The surface that this nanobody covers on a bacterial integrase consists of two helical stretches and the short loop between them. Leucine and methionine side chains lie there beside a histidine, among glutamates, lysines and small polar residues.

Target sequence: MSFDPIAATESAKKVRALRKGKNYKKRTSKLEPFRAEIAKMYTSGASLELIALHLETKHKQYAARSTILRYLHSIGVTRHG

Starting nanobody (VHH): QVQLQESGGGLVQAGGSLRVSCAASGRTSIIETMAWFRQAPGKEREFLAAMDAVGEATYGDSVRGRFTISRDYAKNSVDLQLDGLRPEDTAVYYCAAVQRYLESFGPERFAYWGQGTQVTVSS

A model of the two together, with the target as the first chain:
């Protein structure tokens, strides 16, 4: 008997748990440690270029303006205008 | 590339208040830190206050509790509210700016300077 139904069931449970964990547990953005600063700057009217410069010069964290904007949208931060 | 223009200086009585303003023009979208300095005759420029891109303020020891810095990103301006003025506060007040985060605020750290505005405090 080459098939082990107990082992196969355990493997399927592990795969399901990993997929559920992966699908449920979204990857944390590299920008998450700076969430408060980014949100405050953005809602105060700072340009995306300025936010990128601040992250680079204070935190040595490099991110394109598009990446910063996507992050802001992902955490529900917008500004009128 | 960046021009700074101070305004709001003048003559005020001791104990009075004054607001000085600094407007930036030119390539203003990436000004990280704005600051105020002053220089009395025969003295070195003295750091008063700075505000970074996050809105965090730092004050010089001589003015802590009396002066308040604020920044308007839409107008690219920084104001300094001067309260409890004394005759020894008489000086030319200078606005300064730089395109990077700073941990220390020596005058040599700043790339752009205004022409200054005179504040005179009478007894």
């Amino acid at each position: 008997m080459s098939f082990d139904p107990i082992a196969a069931t355990e493997s399927a449970k592990k795969v399901r748990a990993l997929r559920k964990g992966k699908n449920y547990k979204k990857r944390t953005s590299k920008l998450e440690p700076f969430r408060a600063e980014i949100a405050k700057m953005y809602t105060s009217g700072a340009s995306l270029e300025l936010i990128a410069l601040h992250l680079e010069t204070k935190h040595k964290q490099y991110a394109a303006r598009s990446t910063i904007l996507r992050y802001l949208h992902s955490i529900g931060v917008t500004r009128h205008g | 590339q960046v021009q700074l223009q101070e305004s709001g200086g003048g003559l005020v009585q001791a104990g009075g208040s004054l607001r000085v303003s600094c407007a930036a023009s030119g390539r203003t979208s990436i000004i990280e830190t704005m600051a105020w300095f002053r220089q009395a005759p025969g003295k070195e420029r003295e750091f008063l206050a700075a505000m970074d891109a996050v809105g965090e303020a730092t004050y010089g020891d001589s003015v802590r509790g009396r002066f308040t810095i604020s920044r308007d990103y839409a107008k690219n301006s920084v104001d300094l509210q001067l309260d409890g003025l004394r005759p020894e506060d008489t000086a030319v007040y200078y606005c300064a700016a730089v395109q990077r985060y700073l941990e220390s605020f020596g005058p040599e750290r700043f790339a752009y300077w205004g022409q200054g505005t005179q504040v005179t405090v009478s007894s």

All structures here are computed, so every effect on binding is a prediction rather than a measurement. Numbering runs sequentially along each chain, not by an antibody scheme.

In the starting binder's CDR1, Ser29 makes a backbone hydrogen bond to target Ser47 and another hydrogen bond to Glu49, Ile30 rests on that glutamate, and Glu32 lies against target His54 and hydrogen-bonds to it. In CDR2, Ala53 meets target Leu50, while Val54 sits among target Glu37, Met41 and His54. Framework Tyr73 covers target Ser44 and Gly45. In CDR3, Arg100 and Tyr101 flank target Thr57. Each step applies one or more swaps to the reference, the best design so far.

Step 1 is Val54Asn/Gln99Arg, and the predicted verdict is a greatly impaired binder. Asparagine puts a polar amide where valine fits against target Met41 and His54, while arginine adds charge at a CDR3 position that only grazes target Leu53. The variant has no reliable bound model. Lost hydrophobic contact is a plausible cause, but the swaps cannot be separated.

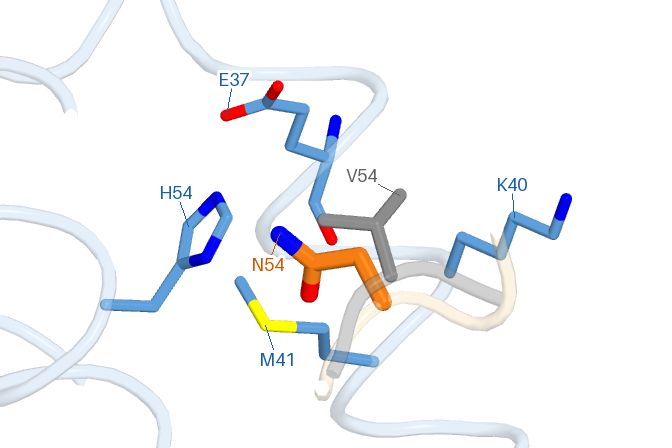
Val54Asn laid onto the earlier pose, with the old side chain gray, the new one orange, and target Glu37, Lys40, Met41 and His54 blue. Throughout, dashed lines are the polar contacts of just the one model drawn; the text follows the consensus of the predictions, so the two can differ.

Carrying Ala53Val/Tyr101Asp in step 2, the binder is expected to attach far less firmly. In the reference, Tyr101 spreads across target Thr57 and Lys58 and makes a backbone hydrogen bond to the threonine. Aspartate offers much less surface, and valine may crowd target Leu50, although the new contacts are uncertain.

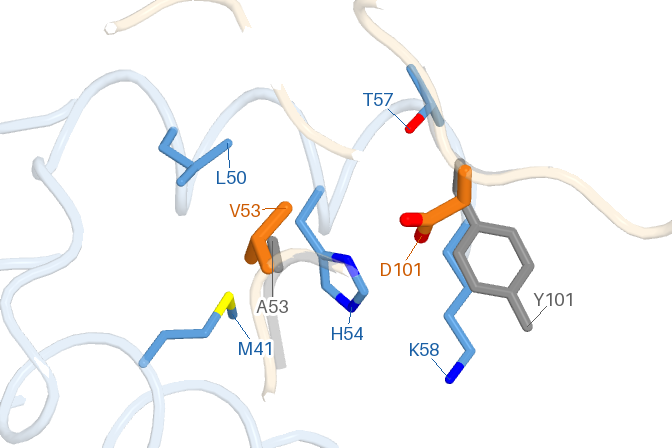
Ala53Val/Tyr101Asp laid onto the earlier pose, near target Leu50, Thr57 and Lys58.

With Val54Leu/Tyr101Lys in step 3, the binder is predicted to bind much less avidly. Leucine remains hydrophobic but changes the shape offered to target Met41. Lysine replaces a ring with a flexible, positive chain near target Lys58. Either could explain why no dependable pose emerges.

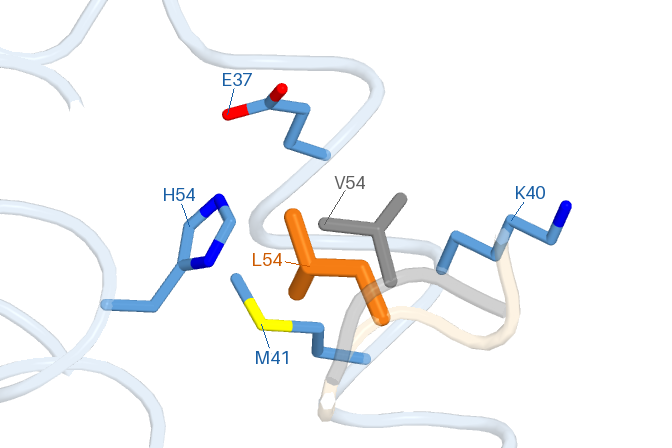
Val54Leu superimposed on the earlier pose, among target Glu37, Lys40, Met41 and His54.

Step 4, Ile31Met/Tyr101Asp, is predicted to reduce affinity sharply relative to the reference. Binder Ile31 only brushes target Leu50, so suspicion falls more readily on losing the tyrosine's broad contact. The variant cannot be placed with confidence, however, and methionine may contribute.

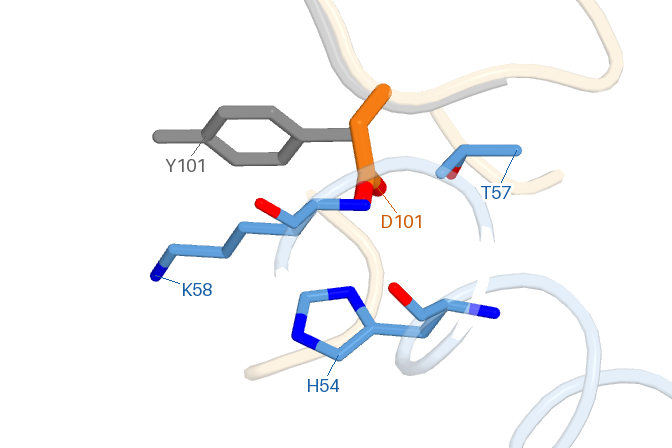
Tyr101Asp laid onto the earlier pose, beside target His54, Thr57 and Lys58.

For Arg27Leu/Ile30Leu/Glu32Leu in step 5, the computed verdict is a much poorer binder. Arg27 and Ile30 of CDR1 both border target Glu49, and Glu32 supplies a hydrogen bond to target His54 that a leucine side chain cannot make. The resulting pose is doubtful, perhaps because three hydrocarbon side chains are a poor match for these polar partners.

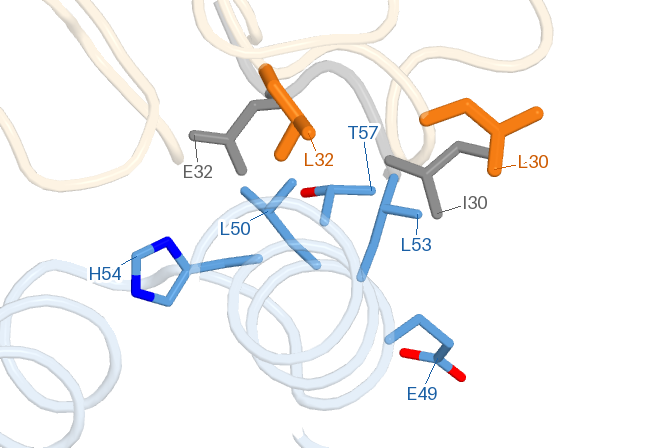
Ile30Leu/Glu32Leu with target Glu49, Leu50, Leu53, His54 and Thr57.

Carrying Ser29Arg/Glu32Asp/Ala53Ser in step 6, the binder is modelled as attaching far more weakly. A long arginine replaces the compact serine bonded to target Ser47 and Glu49, aspartate shortens the reach toward target His54, and a hydroxyl appears beside target Leu50. Without a trustworthy structure, the loss cannot be assigned among them.

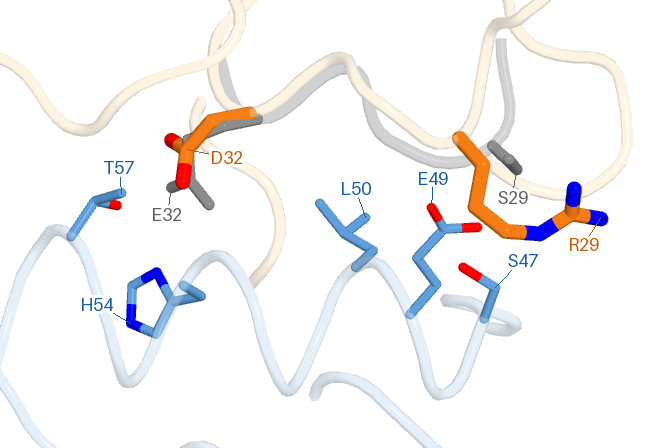
Ser29Arg/Glu32Asp overlaid on the earlier pose, near target Ser47, Glu49 and His54.

With Glu32Asp/Tyr101Trp in step 7, the binder is expected to bind less avidly, though the drop is smaller than in the preceding steps. Tryptophan retains an aromatic face that could cover target Thr57 and Lys58, while aspartate may fall short of target His54. The bound arrangement is unresolved, and the starting design remains the reference.

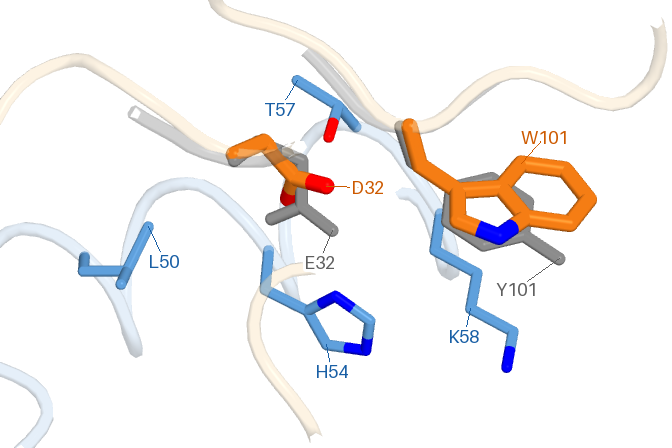
Glu32Asp/Tyr101Trp laid onto the earlier pose, near target His54, Thr57 and Lys58.

Step 8, Ser29Asn/Glu32His, is predicted to enhance affinity greatly. Asn29 keeps both hydrogen bonds, to target Ser47 and Glu49. His32 preserves the bond and packing with target His54 and also leans on target Leu50. An imidazole can combine a polar bond with a flat packing surface, which may suit this mixed patch, though neither swap is tested alone. Both enter the reference.

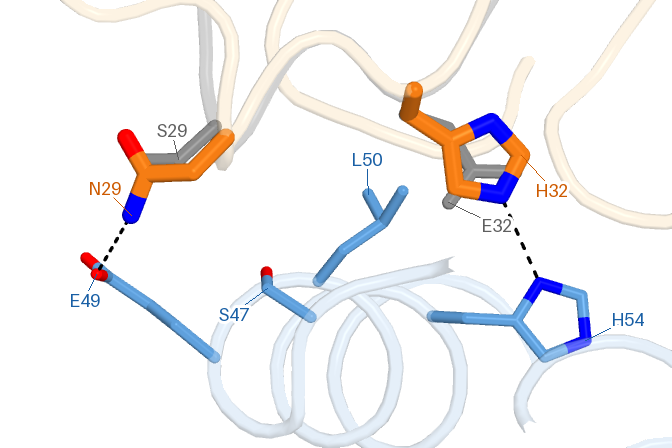
Ser29Asn/Glu32His with target Ser47, Glu49, Leu50 and His54.

Step 9 introduces Ala53Ser/Val54Ile, and the predicted verdict is a severely impaired binder. In the new reference, Val54 nestles against target Met41 and His54, with a backbone hydrogen bond to Lys40. Isoleucine adds just one carbon and serine just one oxygen, yet no convincing pose results, suggesting that at least one of these positions has little tolerance.

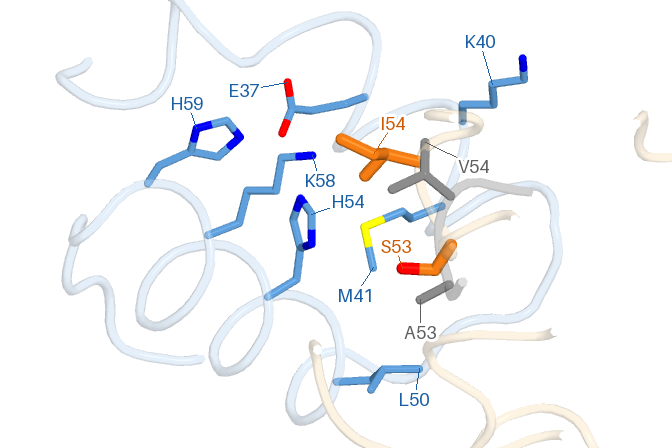
Ala53Ser/Val54Ile with target Lys40, Met41, Leu50 and His54.

Carrying His32Leu alone in step 10, the binder is expected to hold the target far less firmly. Leucine could in principle touch target Leu50, but it has neither the ring nor the hydrogen-bonding nitrogens that histidine presents to target His54. The binder loses its well-defined placement, so hydrophobicity alone appears insufficient here.

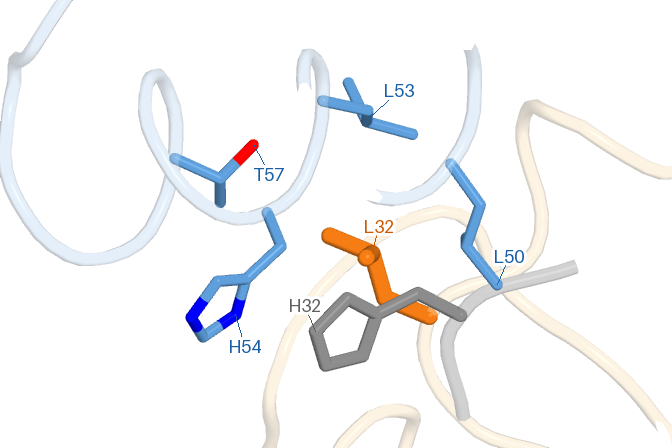
His32Leu with target Leu50, Leu53, His54 and Thr57.

With Val54Tyr in step 11, predicted binding is much weaker. A large phenol replaces the small branched group lodged against target Met41 and His54. The variant's contacts cannot be established, but this isolated swap suggests that the site lacks room for a tyrosine ring.

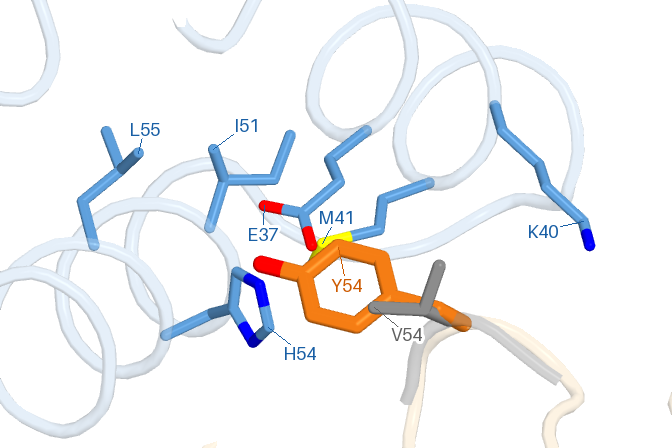
Val54Tyr superimposed on the earlier pose, among target Met41, Ile51, His54 and Leu55.

Step 12, Ile30Arg/Gln99Leu/Ala111Asp, is predicted to enhance affinity over the reference. Arg30 keeps isoleucine's packing against target Glu49 and Leu53 and adds a salt bridge to the glutamate, using both its hydrocarbon stem and its charged tip. Leu99 merely skims target Leu53 and Thr57, and Asp111 makes no lasting contact.

Elsewhere, binder Arg27 loses a salt bridge to target Glu49, Asn29 its backbone bond to target Ser47, and His32 its contact with target Leu50. The new ion pair may outweigh these losses, but the gain belongs to the three swaps together, and all are carried forward.

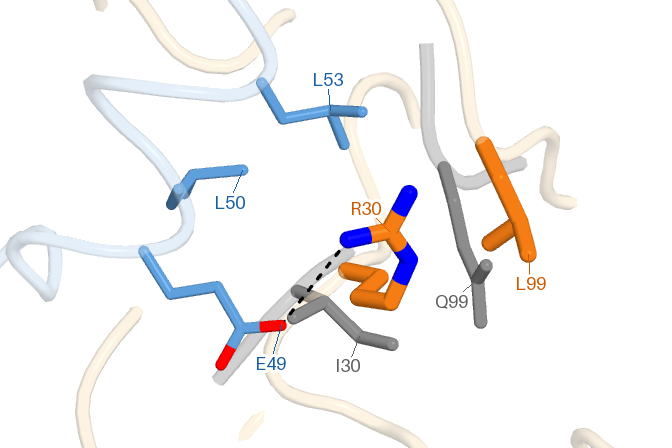
Ile30Arg/Gln99Leu with target Glu49, Leu50 and Leu53.

For Gly55Ala in step 13, the computed verdict is an improved binder. This CDR2 glycine lightly touches target Lys40, and alanine adds only a glancing contact with target Ser44. Binder Tyr73, however, gains packing against target Ser44 and Ala46. Alanine restricts backbone motion and may steady CDR2 in a way that helps the tyrosine settle. The swap joins the reference.

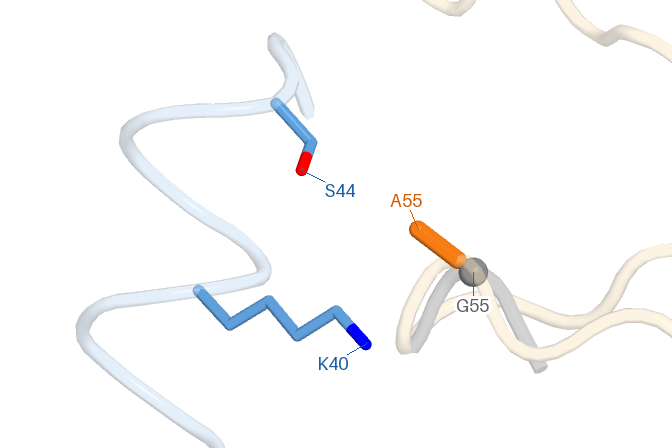
Gly55Ala with target Lys40 and Ser44.

Carrying His32Tyr/Ala55Gly/Ser104Asn in step 14, the binder is predicted to attach much less firmly. Tyr32 still hydrogen-bonds to target His54 and lies across Leu53, His54 and Thr57, while binder Gly55 and Asn104 have no persistent target contact. Yet Arg100 loses target Thr57, possibly displaced by the larger ring. Tyr73 also loses target Ser44 and Ala46, consistent with undoing the previous step. A side chain that looks well seated can thus belong to a poorer predicted interface.

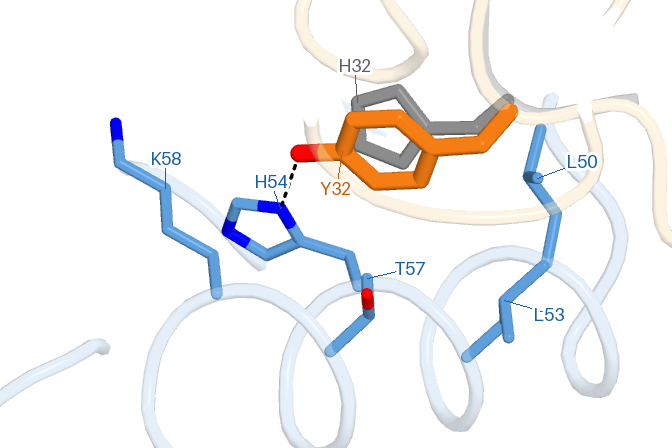
His32Tyr with target Leu53, His54 and Thr57.

With Asn29Asp/Arg30Ser/Tyr101Trp in step 15, the binder is expected to bind about as before. Trp101 reproduces tyrosine's packing on target Thr57 and Lys58 and its backbone bond. Asp29 brings a negative charge close to target Glu49, and Ser30 gives up the salt bridge, only grazing target Leu53. The contacts do not explain why these apparent penalties cost so little. The reference is unchanged.

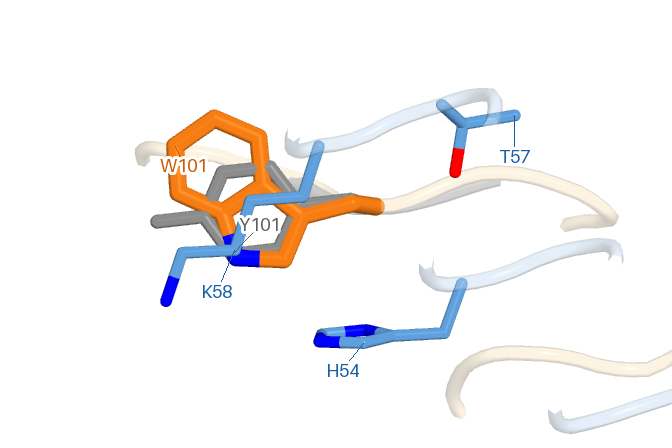
Tyr101Trp with target His54, Thr57 and Lys58.

Step 16, Ile31Asn/Tyr101Leu, is predicted to lower affinity steeply. Asparagine makes a marginal contact with target Leu50 polar, and leucine removes the ring lying over target Thr57 and Lys58. No credible complex is available to distinguish their effects.

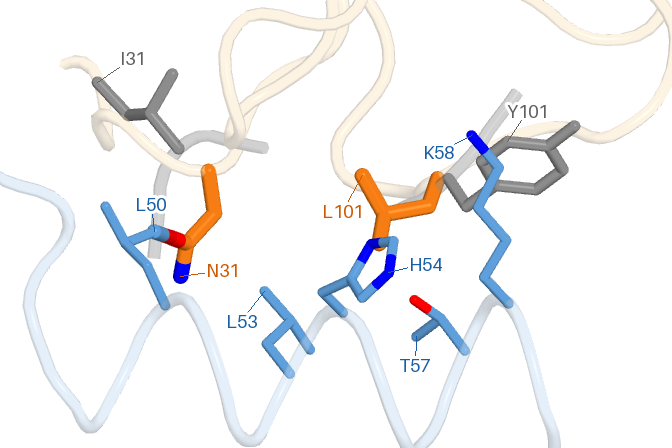
Ile31Asn/Tyr101Leu with target Leu50, Thr57 and Lys58.

Step 17 takes Tyr101Leu alone, and the predicted verdict is a greatly impaired binder. This swap suffices to leave the pose uncertain. Variants with aspartate, lysine or leucine here all fare badly, whereas tryptophan can keep the contacts, suggesting that target Thr57 and the hydrocarbon stem of Lys58 favor a broad aromatic face.

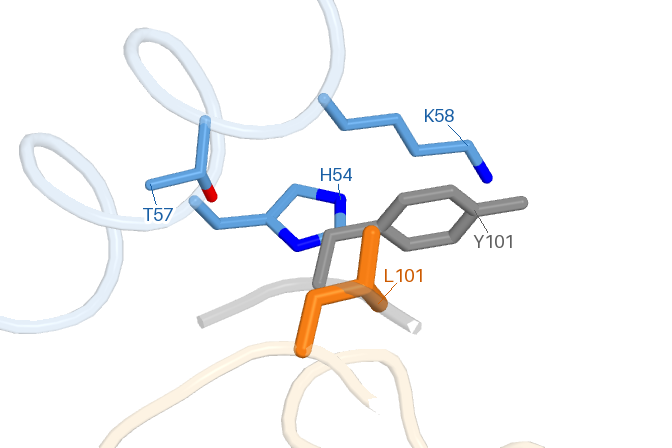
Tyr101Leu with target His54, Thr57 and Lys58.

Carrying Ala53Met/Val54Tyr in step 18, the binder is expected to attach far less firmly. Both swaps enlarge compact side chains, one facing target Leu50 and the other target Glu37, Met41 and His54. Crowding is a reasonable inference, though the geometry is unreliable. Val54Tyr is already damaging alone in step 11, so methionine's share is unknown.

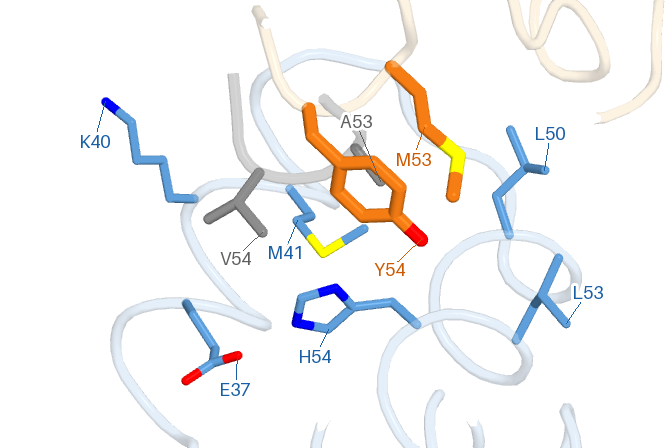
Ala53Met/Val54Tyr with target Glu37, Met41, Leu50 and His54.

The best design overall is the reference from step 13. It carries Ser29Asn/Ile30Arg/Glu32His/Gly55Ala/Gln99Leu/Ala111Asp, has a confidently modelled interface, and is predicted to bind far better than the start.

Final sequence: QVQLQESGGGLVQAGGSLRVSCAASGRTNRIHTMAWFRQAPGKEREFLAAMDAVAEATYGDSVRGRFTISRDYAKNSVDLQLDGLRPEDTAVYYCAAVLRYLESFGPERFDYWGQGTQVTVSS

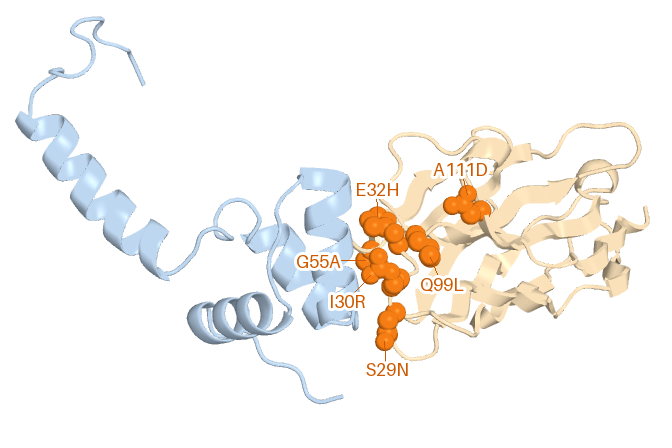
The whole final complex, with the target pale blue, the binder pale orange, and side chains that differ from the start as orange spheres.

Against this target, the predictions favor a CDR1 that combines packing with polar bonding. Histidine at binder position 32 suits target His54, while leucine is harmful and the variants containing aspartate or tyrosine also lose ground. Asn29 and Arg30 engage target Glu49, although that edge seems more forgiving and its salt bridge is not indispensable.

In CDR2 they favor small nonpolar side chains: Ala53 against target Leu50, Val54 against target Glu37, Met41 and His54, and alanine over glycine at 55. Nearby, binder Glu56 forms a salt bridge with target Lys40, and Tyr73 covers target Ser44, Gly45, Ala46 and Leu50, though neither position is varied. In CDR3 they favor an aromatic ring at 101 over target Thr57 and Lys58, with Arg100 alongside. The changes to avoid are added bulk or polarity at binder positions 53 and 54, a purely aliphatic side chain at 32, and loss of the ring at 101.